# Mutations in a nanobody directed at a fungal Arf-GAP domain

A histidine, paired with a phenylalanine in a helix, marked the chosen site on this fungal Arf-GAP domain-containing protein. Nearby lay a serine-leucine loop and a helical stretch bearing valine, threonine and glutamates. The binder was a 124-residue nanobody (VHH), numbered sequentially along its chain rather than by an antibody scheme. All structures and effects on binding were computed, and none was measured.

Target sequence: MSINKIATERNQRTLLELVAQPGNDVCADCKSRNPRWASYSLGIFICMNCASIHRKMGTHISKVKSLTMDTWSKEQVEVMKSTGNVKSNAHFNPDETKHPPPTNMIDQERDSDLEKFIRLAYTPRSQIPV

Starting nanobody: EVQLVESGGGLVRAGGSLRLSCAASLRGLSSSFLSMGWFRQDPGKEREFVAAIILINDLTSYPDSVKGRFTISKDNARNAVYLQMNNLKPEDTAVYYCAVARGLVLEGEDFEYWGQGTQVTVSS

Computed backbone of the complex, before any changes:
């Protein structure tokens, strides 16, 4: 087994341990359980549906990878270890009672509302309205 | 809007030390995660990554060429970032630039805003 393959497997194991921790074990955006994607530029673990929305926003806002299907560098793993959903959520949406994520399970309107919610949270001009 | 002003450059003998400062006005970026960094450039060459710090968690990164000699740090009260450069070598001679990126960035391709630079010259 090559040194690069050993490092890749260790990085993946670390990410899977991190995502299992309280706060990281639900999608940072929609709160669905057991996220398997992440934005390493925002330091969050997210589900596949929210990851697709993040990709639509562009890499200048969010850079996403699969925890298991993509290769992670040591630096990217350190970013996830040092940040996580709780810290990132506190920064981008500090009062979720004023700006709750949409939680409707199956609805075309929910996907549009979820996209609006995500864009509001992470777009540079998006601040929580008073 | 975003303004970055470097200072602290100058002439120093090999083996010496300098501390660079970057005063930052980051208006318009307050709702983003931010990373700050230092880069250097010789005339006619590509800009080289020197150091980065993620402001929310103080995570830092350095290339091997400066690791152990250079330290990036921040001062939240002054919106300032510093580069302590120890054991300077003639090959460290360059114009040093402060830069800002949106997001949790530890390497140079995503830095968006740049200062004017400060000259560092290391004589043997």
């Amino acid at each position: 087994m090559s040194i690069n393959k050993i490092a890749t497997e260790r990085n993946q194991r670390t990410l899977l341990e991190l995502v299992a921790q309280p706060g990281n074990d639900v999608c940072a955006d929609c709160k669905s359980r057991n996220p398997r994607w992440a934005s390493y530029s925002l330091g969050i673990f997210i589900c596949m549906n929210c990851a697709s929305i993040h990709r639509k926003m562009g890499t200048h806002i969010s850079k996403v990878k699969s925890l298991t299907m993509d290769t992670w560098s040591k630096e990217q793993v350190e970013v996830m270890k040092s940040t996580g959903n709780v810290k990132s959520n506190a920064h981008f949406n500090p009062d979720e009672t004023k700006h709750p994520p949409p939680t409707n399970m199956i609805d075309q309107e929910r996907d549009s509302d979820l996209e609006k919610f995500i864009r509001l949270a992470y777009t540079p001009r998006s601040q929580i309205p008073v | 809007e975003v303004q970055l002003v470097e200072s602290g450059g100058g002439l120093v003998r090999a083996g010496g030390s300098l501390r660079l400062s970057c005063a930052a006005s980051l208006r318009g970026l307050s709702s983003s995660f931010l990373s700050m960094g230092w880069f250097r450039q010789d005339p006619g060459k590509e800009r080289e990554f020197v150091a980065a710090i993620i402001l929310i968690n103080d995570l830092t990164s350095y290339p091997d060429s400066v690791k152990g000699r250079f330290t990036i740090s921040k001062d939240n009260a002054r919106n300032a970032v510093y580069l302590q450069m120890n054991n300077l070598k003639p090959e460290d001679t360059a114009v040093y630039y402060c830069a800002v990126a949106r997001g949790l960035v530890l390497e140079g391709e995503d830095f968006e805003y740049w200062g004017q630079g400060t000259q560092v010259t290391v004589s043997s």

In the starting model, the nanobody's Phe33 (CDR1) rested against target Leu42, Ser88, His91 and Phe92, and its Asn57 (CDR2) hydrogen-bonded to target Thr83. In CDR3, Leu104 formed a backbone-to-backbone hydrogen bond with target Ser41, Leu106 lay against target Glu75 and Val79, and Asp110 made a salt bridge to target Lys63. Each variant was made from the running best, initially this design, and compared with it. All mutations were in the nanobody.

1. With Ser32Ile and Phe33His in CDR1, computed binding went down. Ser32 had only grazed target His91 and Pro124, whereas Phe33 had sat against the patch around target Leu42 and Phe92. The variant could not be placed reliably. A polar imidazole may suit that largely nonpolar patch poorly, although Ile32 could also have contributed. The starting design was retained.

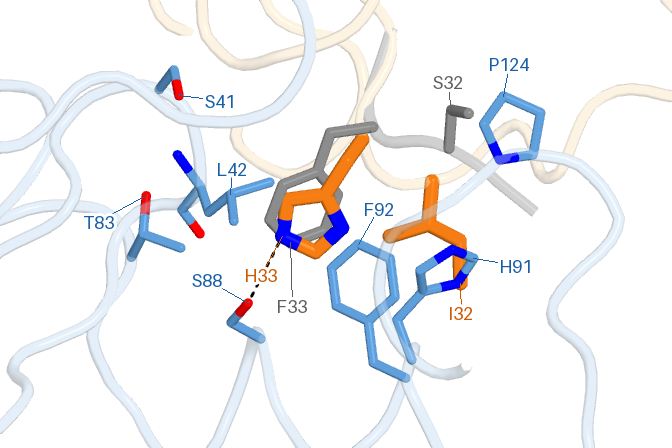
Phe33His and Ser32Ile near target Leu42, His91, Phe92 and Pro124, with old side chains gray, new ones orange and target residues blue. Throughout, dashed lines are the polar contacts of just the one model drawn; a bond that most other predictions lack is treated as absent in the text.

2. Phe33Leu and Ile54Thr (CDR2) increased predicted affinity. Leu33 kept the contacts with target Leu42, His91 and Phe92 and gave up Ser88, so an aliphatic side chain could also occupy this patch. Ile54 had brushed target Val79, while Thr54 made no lasting contact. The contacts did not explain the gain. Both mutations entered the running best.

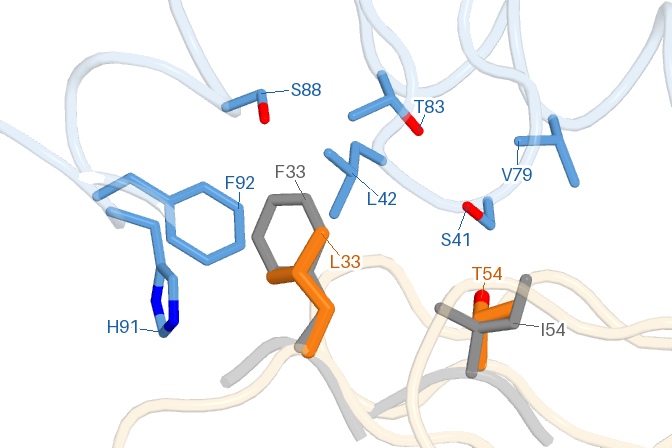
Phe33Leu and Ile54Thr with target Leu42, Val79, Ser88, His91 and Phe92.

3. Leu33Phe combined with Leu106Glu was computed to be strongly unfavorable. No dependable pose emerged, and the variant was dropped. Because Phe33 had been accommodated in the starting design, Glu106 was the likelier cause: it put a carboxylate where leucine had lain against the target's nonpolar Val79 and negatively charged Glu75.

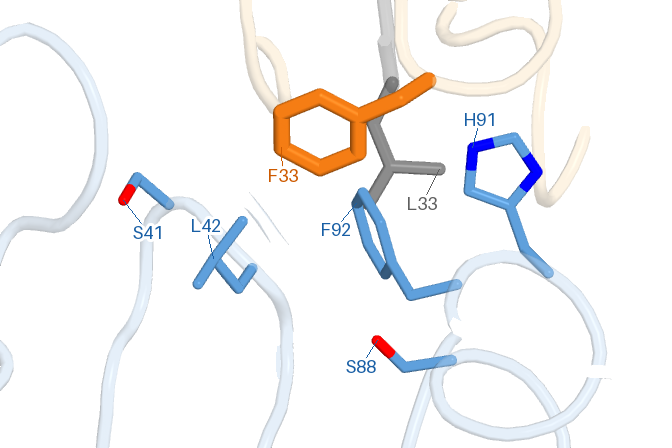
Leu33Phe beside target Leu42, Ser88, His91 and Phe92.

4. Ser30Asp, Ile56Leu and Asp110Asn made the nanobody more likely to bind, by the model. Ser30 had been at the margin of target His91, and Asp30 had no consistent partner. Leu56 lay against target Lys87 as isoleucine had, and Asn110 stayed against target Lys63, so that contact did not require a negative charge. These small differences left the gain unexplained. All three mutations were carried forward.

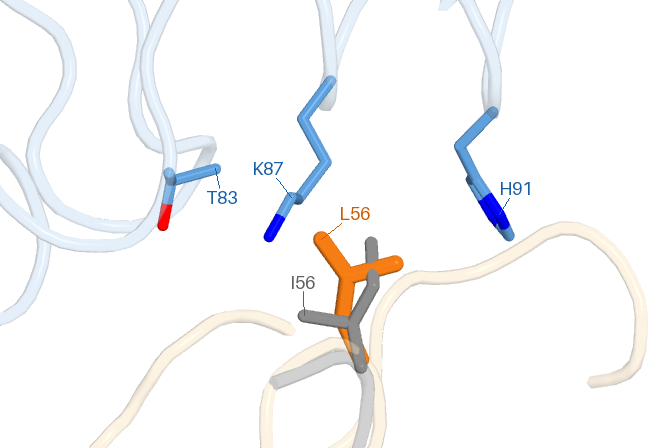
Ile56Leu near target Thr83, Lys87 and His91.

5. Predicted affinity decreased sharply with Leu33Asn and Leu104Asn. Leu33 had covered target Leu42, His91 and Phe92, and Leu104 had nestled among target Ser41, Leu42, Val79 and Thr83. Polar amides at both positions probably removed much of the hydrophobic contact, and the model found no convincing pose. The running best was unchanged.

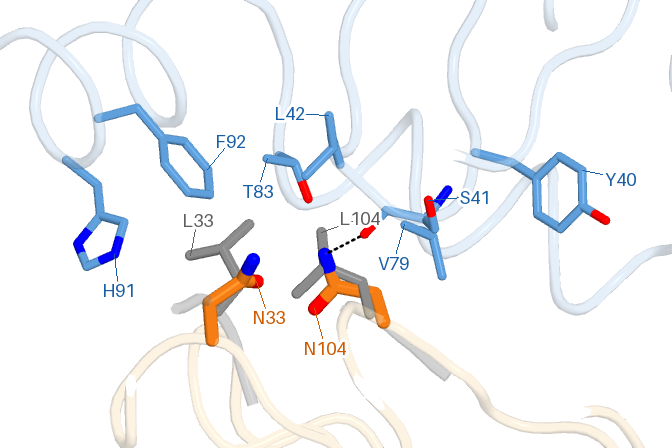
Leu104Asn and Leu33Asn with target Ser41, Leu42, Val79, Thr83, His91 and Phe92.

6. Ser31Ala, Leu59Val and Leu104Asp sent computed binding far down. Previously, the backbone of Ser31 had hydrogen-bonded to target His91, and Leu59 had leaned on target Val79 and Ser82. The variant had no reliable pose and was discarded. Burying Asp104 beside target Leu42 and Val79 would be costly, and valine has less reach than leucine, but the effects were not separated.

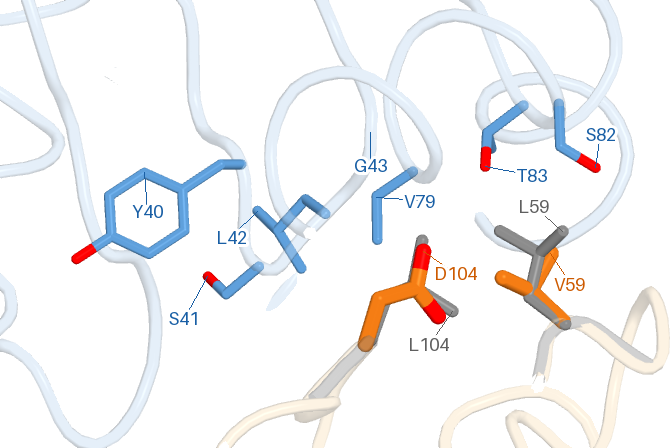
Leu104Asp and Leu59Val, laid onto the earlier design's pose, near target Ser41, Leu42, Val79, Ser82 and Thr83.

7. The variant with Leu33Lys and Leu104Phe was much less likely to bind, by the model. Its placement was uncertain, and it was not kept. Lysine brought a charge to the patch at target Leu42 and Phe92. Phenylalanine preserved hydrophobicity at 104 but may have been too bulky for the space between target Ser41, Val79 and Thr83. Either could have been responsible.

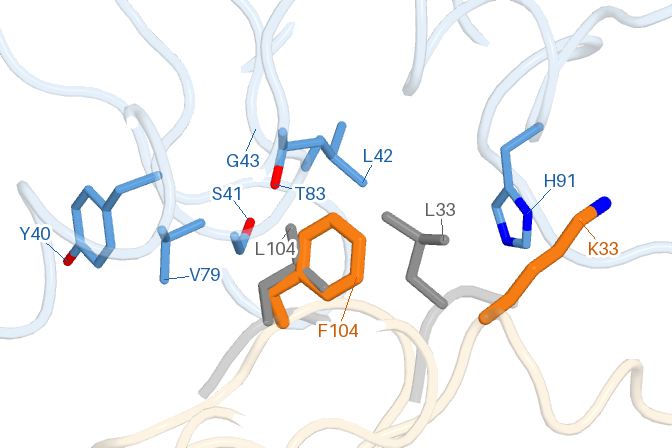
Leu104Phe and Leu33Lys among target Ser41, Leu42, Val79, Thr83 and His91.

8. Asp30Ile, Ser61Tyr and Glu107Asn lowered predicted affinity. Ile30 reached target Tyr122, Thr123 and Pro124, and Tyr61 settled against target Glu75. Asn107 relieved a like-charge pairing with that glutamate but lost the hydrogen bond Glu107 had made to target Ser73. Meanwhile, Ser32 took up target His91, Leu33 exchanged target Leu42 and His91 for Tyr122, and Asn57 lost its bond to the backbone of target Ser82. The new peripheral contacts apparently did not repay these losses, and the running best stood.

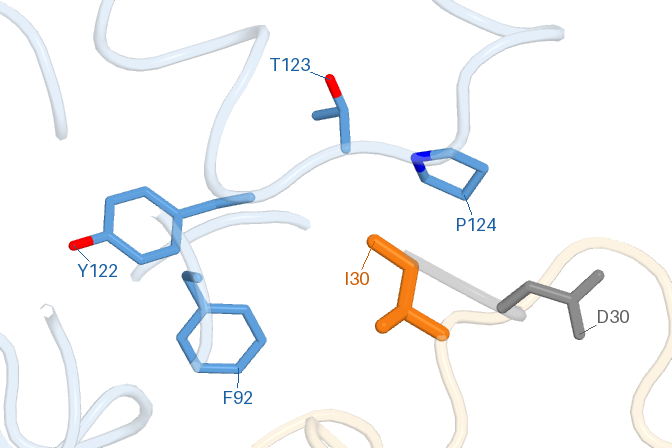
Asp30Ile, with the old binder laid onto the new pose, near target Phe92, Tyr122, Thr123 and Pro124.

9. Asp30Ile, Leu56Phe and Ser61Thr left computed binding essentially unchanged. Ile30 met target Thr123 and Pro124, Phe56 spread from target Lys87 to Thr83 and His91, and Thr61, like serine, only skimmed target Glu75. Ser32 again engaged target His91 as Leu33 traded Leu42 and His91 for Tyr122, and Leu104 lost target Thr83. Gains and losses seemed to cancel, and the mutations were not adopted.

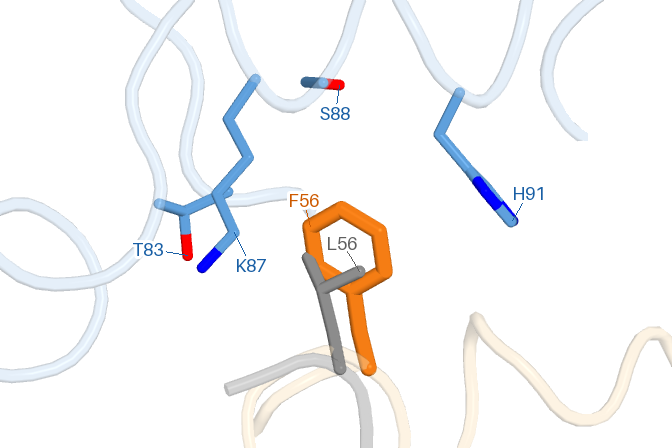
Leu56Phe with target Thr83, Lys87, Ser88 and His91.

10. Ser61Ile with Gly103Glu was computed to be highly unfavorable. Ile61 remained at the fringe of target Glu75. Glu103 pressed on target Ser41, which glycine had scarcely touched, and formed a salt bridge with target Lys63. However, the nanobody shifted and, despite new contacts elsewhere, Leu33 left target Leu42, His91 and Phe92. A side chain at 103 may have displaced the binder at a cost greater than the ion pair's value. The variant was set aside.

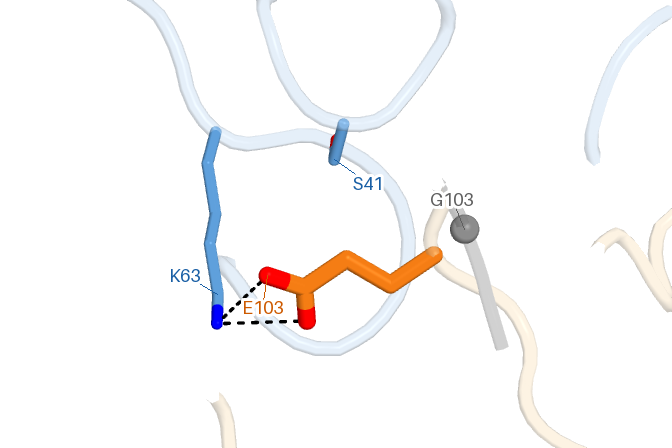
Gly103Glu beside target Ser41 and Lys63.

11. Computed binding went up with Val105Ile alone. Valine at this CDR3 position had made no persistent contact, whereas isoleucine reached target Lys63. The extra carbon probably allowed contact with the aliphatic part of the lysine while preserving the β-branched shape. This variant became the running best.

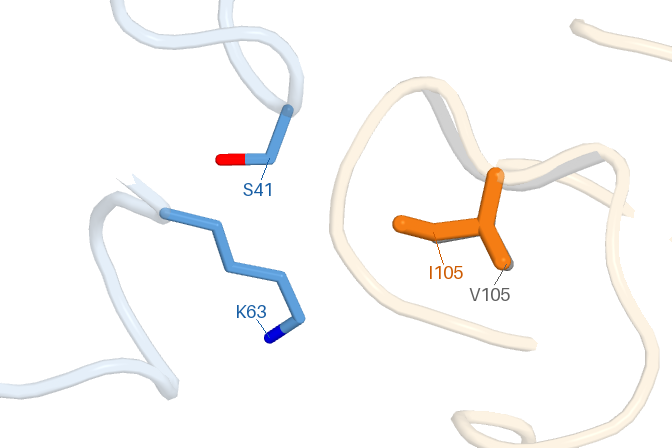
Val105Ile next to target Ser41 and Lys63.

12. Leu56Trp, Gly103Asp and Leu104Phe caused a large decrease in predicted affinity. All three added bulk, at positions that had faced target Lys87, Ser41 and the Val79-Thr83 surface, respectively. No trustworthy pose resulted, and none was kept. Crowding near target Ser41 would fit the earlier results with Glu103 and Phe104, though Trp56 could not be excluded.

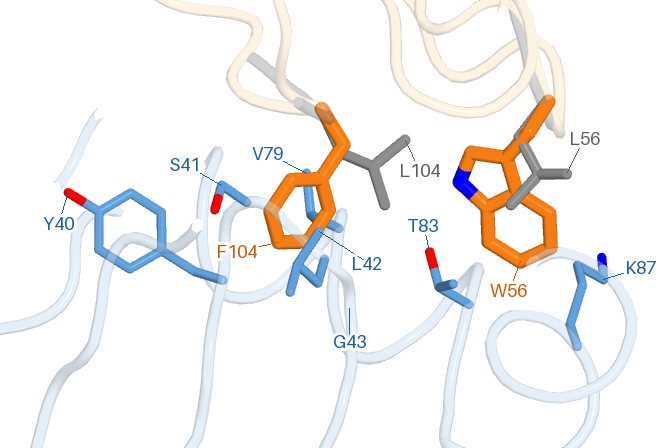
Leu104Phe and Leu56Trp, laid onto the earlier design's pose, near target Ser41, Val79, Thr83 and Lys87.

13. Asn57Gln by itself made the nanobody far less likely to bind, by the model. Asn57 had hydrogen-bonded to target Ser82, including its backbone, and to Thr83. Gln57 merely grazed Thr83. The pose moved, separating Leu33 from target Leu42, Leu56 from target Lys87 and Leu106 from target Glu75. The same amide, held one methylene farther out, apparently could not make the bonds that positioned the binder. Asn57 was retained.

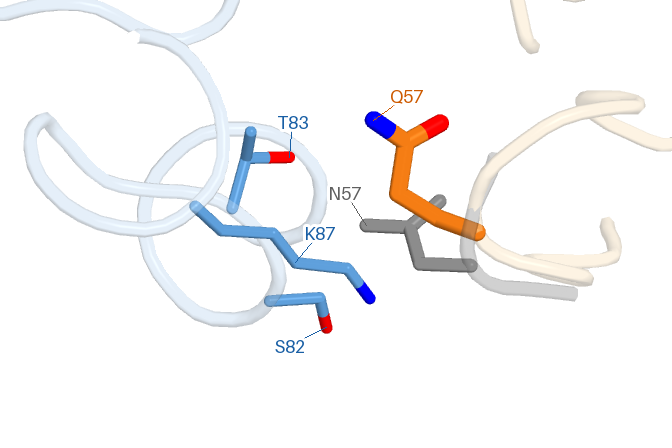
Asn57Gln with target Ser82, Thr83 and Lys87.

14. With Ser31Tyr and Ser61Asp, computed binding went down steeply. Ser31 had lightly touched target His91, Phe92 and the segment around Pro124, but Tyr31 found no stable partner. Asp61 placed a negative charge near target Glu75, a plausible source of repulsion. Leu33 also lost target Leu42, and Leu106 lost target Val79. Neither mutation was carried forward.

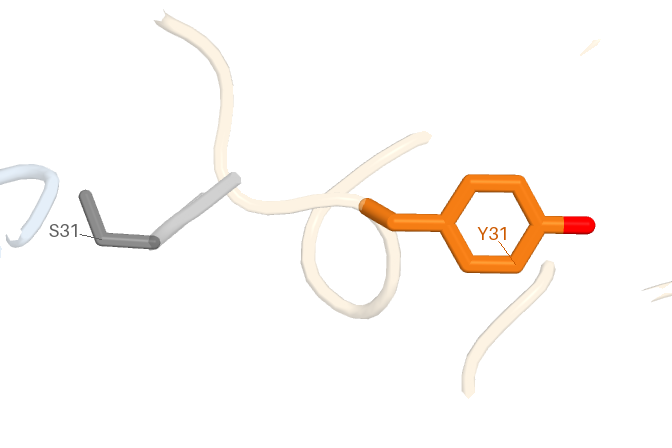
Ser31Tyr, with the old binder laid onto the new pose and no target residue close enough to be drawn.

15. Asn57Trp, Arg102Tyr and Gly103Arg were together computed to be very unfavorable. They replaced the amide bonded to target Ser82 and Thr83, the arginine lying on target His60, and the glycine beside target Ser41. The model could not settle on a pose. Given the result with Gln57, losing the asparagine might have been sufficient, although the other mutations were not isolated. The running best remained in place.

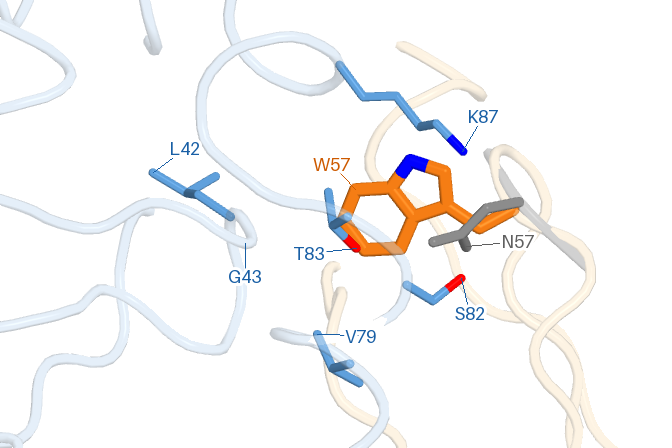
Asn57Trp, laid onto the earlier design's pose, near target Val79, Ser82, Thr83 and Lys87.

16. Predicted affinity increased with Ser32Leu and Leu33Phe. Leu32 rested on target His91, which serine had only brushed. The restored Phe33 kept target Leu42, His91 and Phe92 and added Thr83 and Ser88. Asp30 now hydrogen-bonded to target His91 and lay against both it and Phe92. Fuller coverage of this patch by CDR1 probably explained the gain, which could not be assigned to either mutation alone. Both were kept.

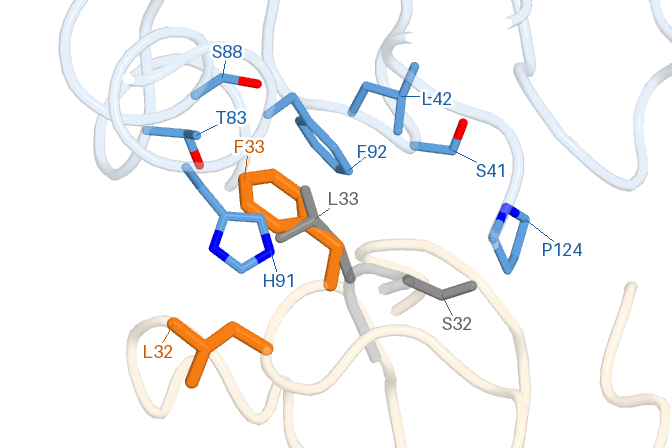
Leu33Phe and Ser32Leu with target Leu42, Thr83, Ser88, His91 and Phe92.

Variant 16 was the best design overall, with a confidently modelled interface and much higher predicted affinity than the start. It carried Ser30Asp, Ser32Leu, Ile54Thr, Ile56Leu, Val105Ile and Asp110Asn, with position 33 returned to phenylalanine.

Final nanobody: EVQLVESGGGLVRAGGSLRLSCAASLRGLDSLFLSMGWFRQDPGKEREFVAAITLLNDLTSYPDSVKGRFTISKDNARNAVYLQMNNLKPEDTAVYYCAVARGLILEGENFEYWGQGTQVTVSS

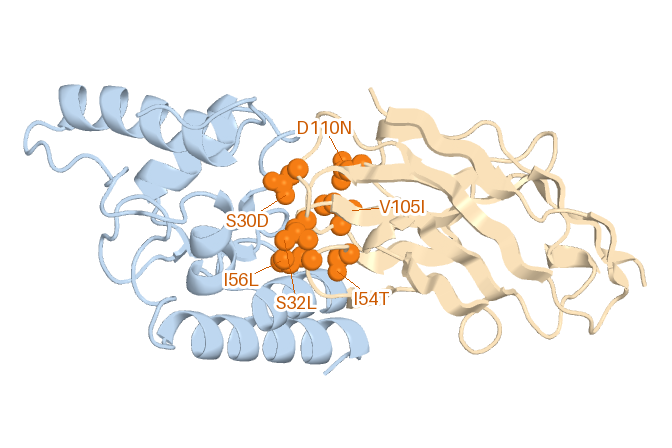
The final complex, with the target pale blue, the binder pale orange and side chains that differ from the start as orange spheres.

Overall, the predictions favored hydrophobic residues at the center of the interface: phenylalanine or leucine at binder position 33 against target Leu42, His91 and Phe92, leucine at 104 against target Ser41, Val79 and Thr83, and leucine at 106 against target Glu75 and Val79. Single mutations gave the clearest evidence, supporting the short amide of Asn57 at target Ser82 and Thr83, and Ile105 against target Lys63. Binder Asp30 and Leu32 completed the coverage of target His91.

The predictions disfavored polar or charged residues at binder positions 33, 104 and 106, an aromatic ring at 104, any tested side chain at 103, and new acidic residues near target Glu75, although all of these were tried only in combination. Extra peripheral contacts, even a salt bridge, brought no predicted benefit when binder residue 33 was drawn away from target Leu42 and His91.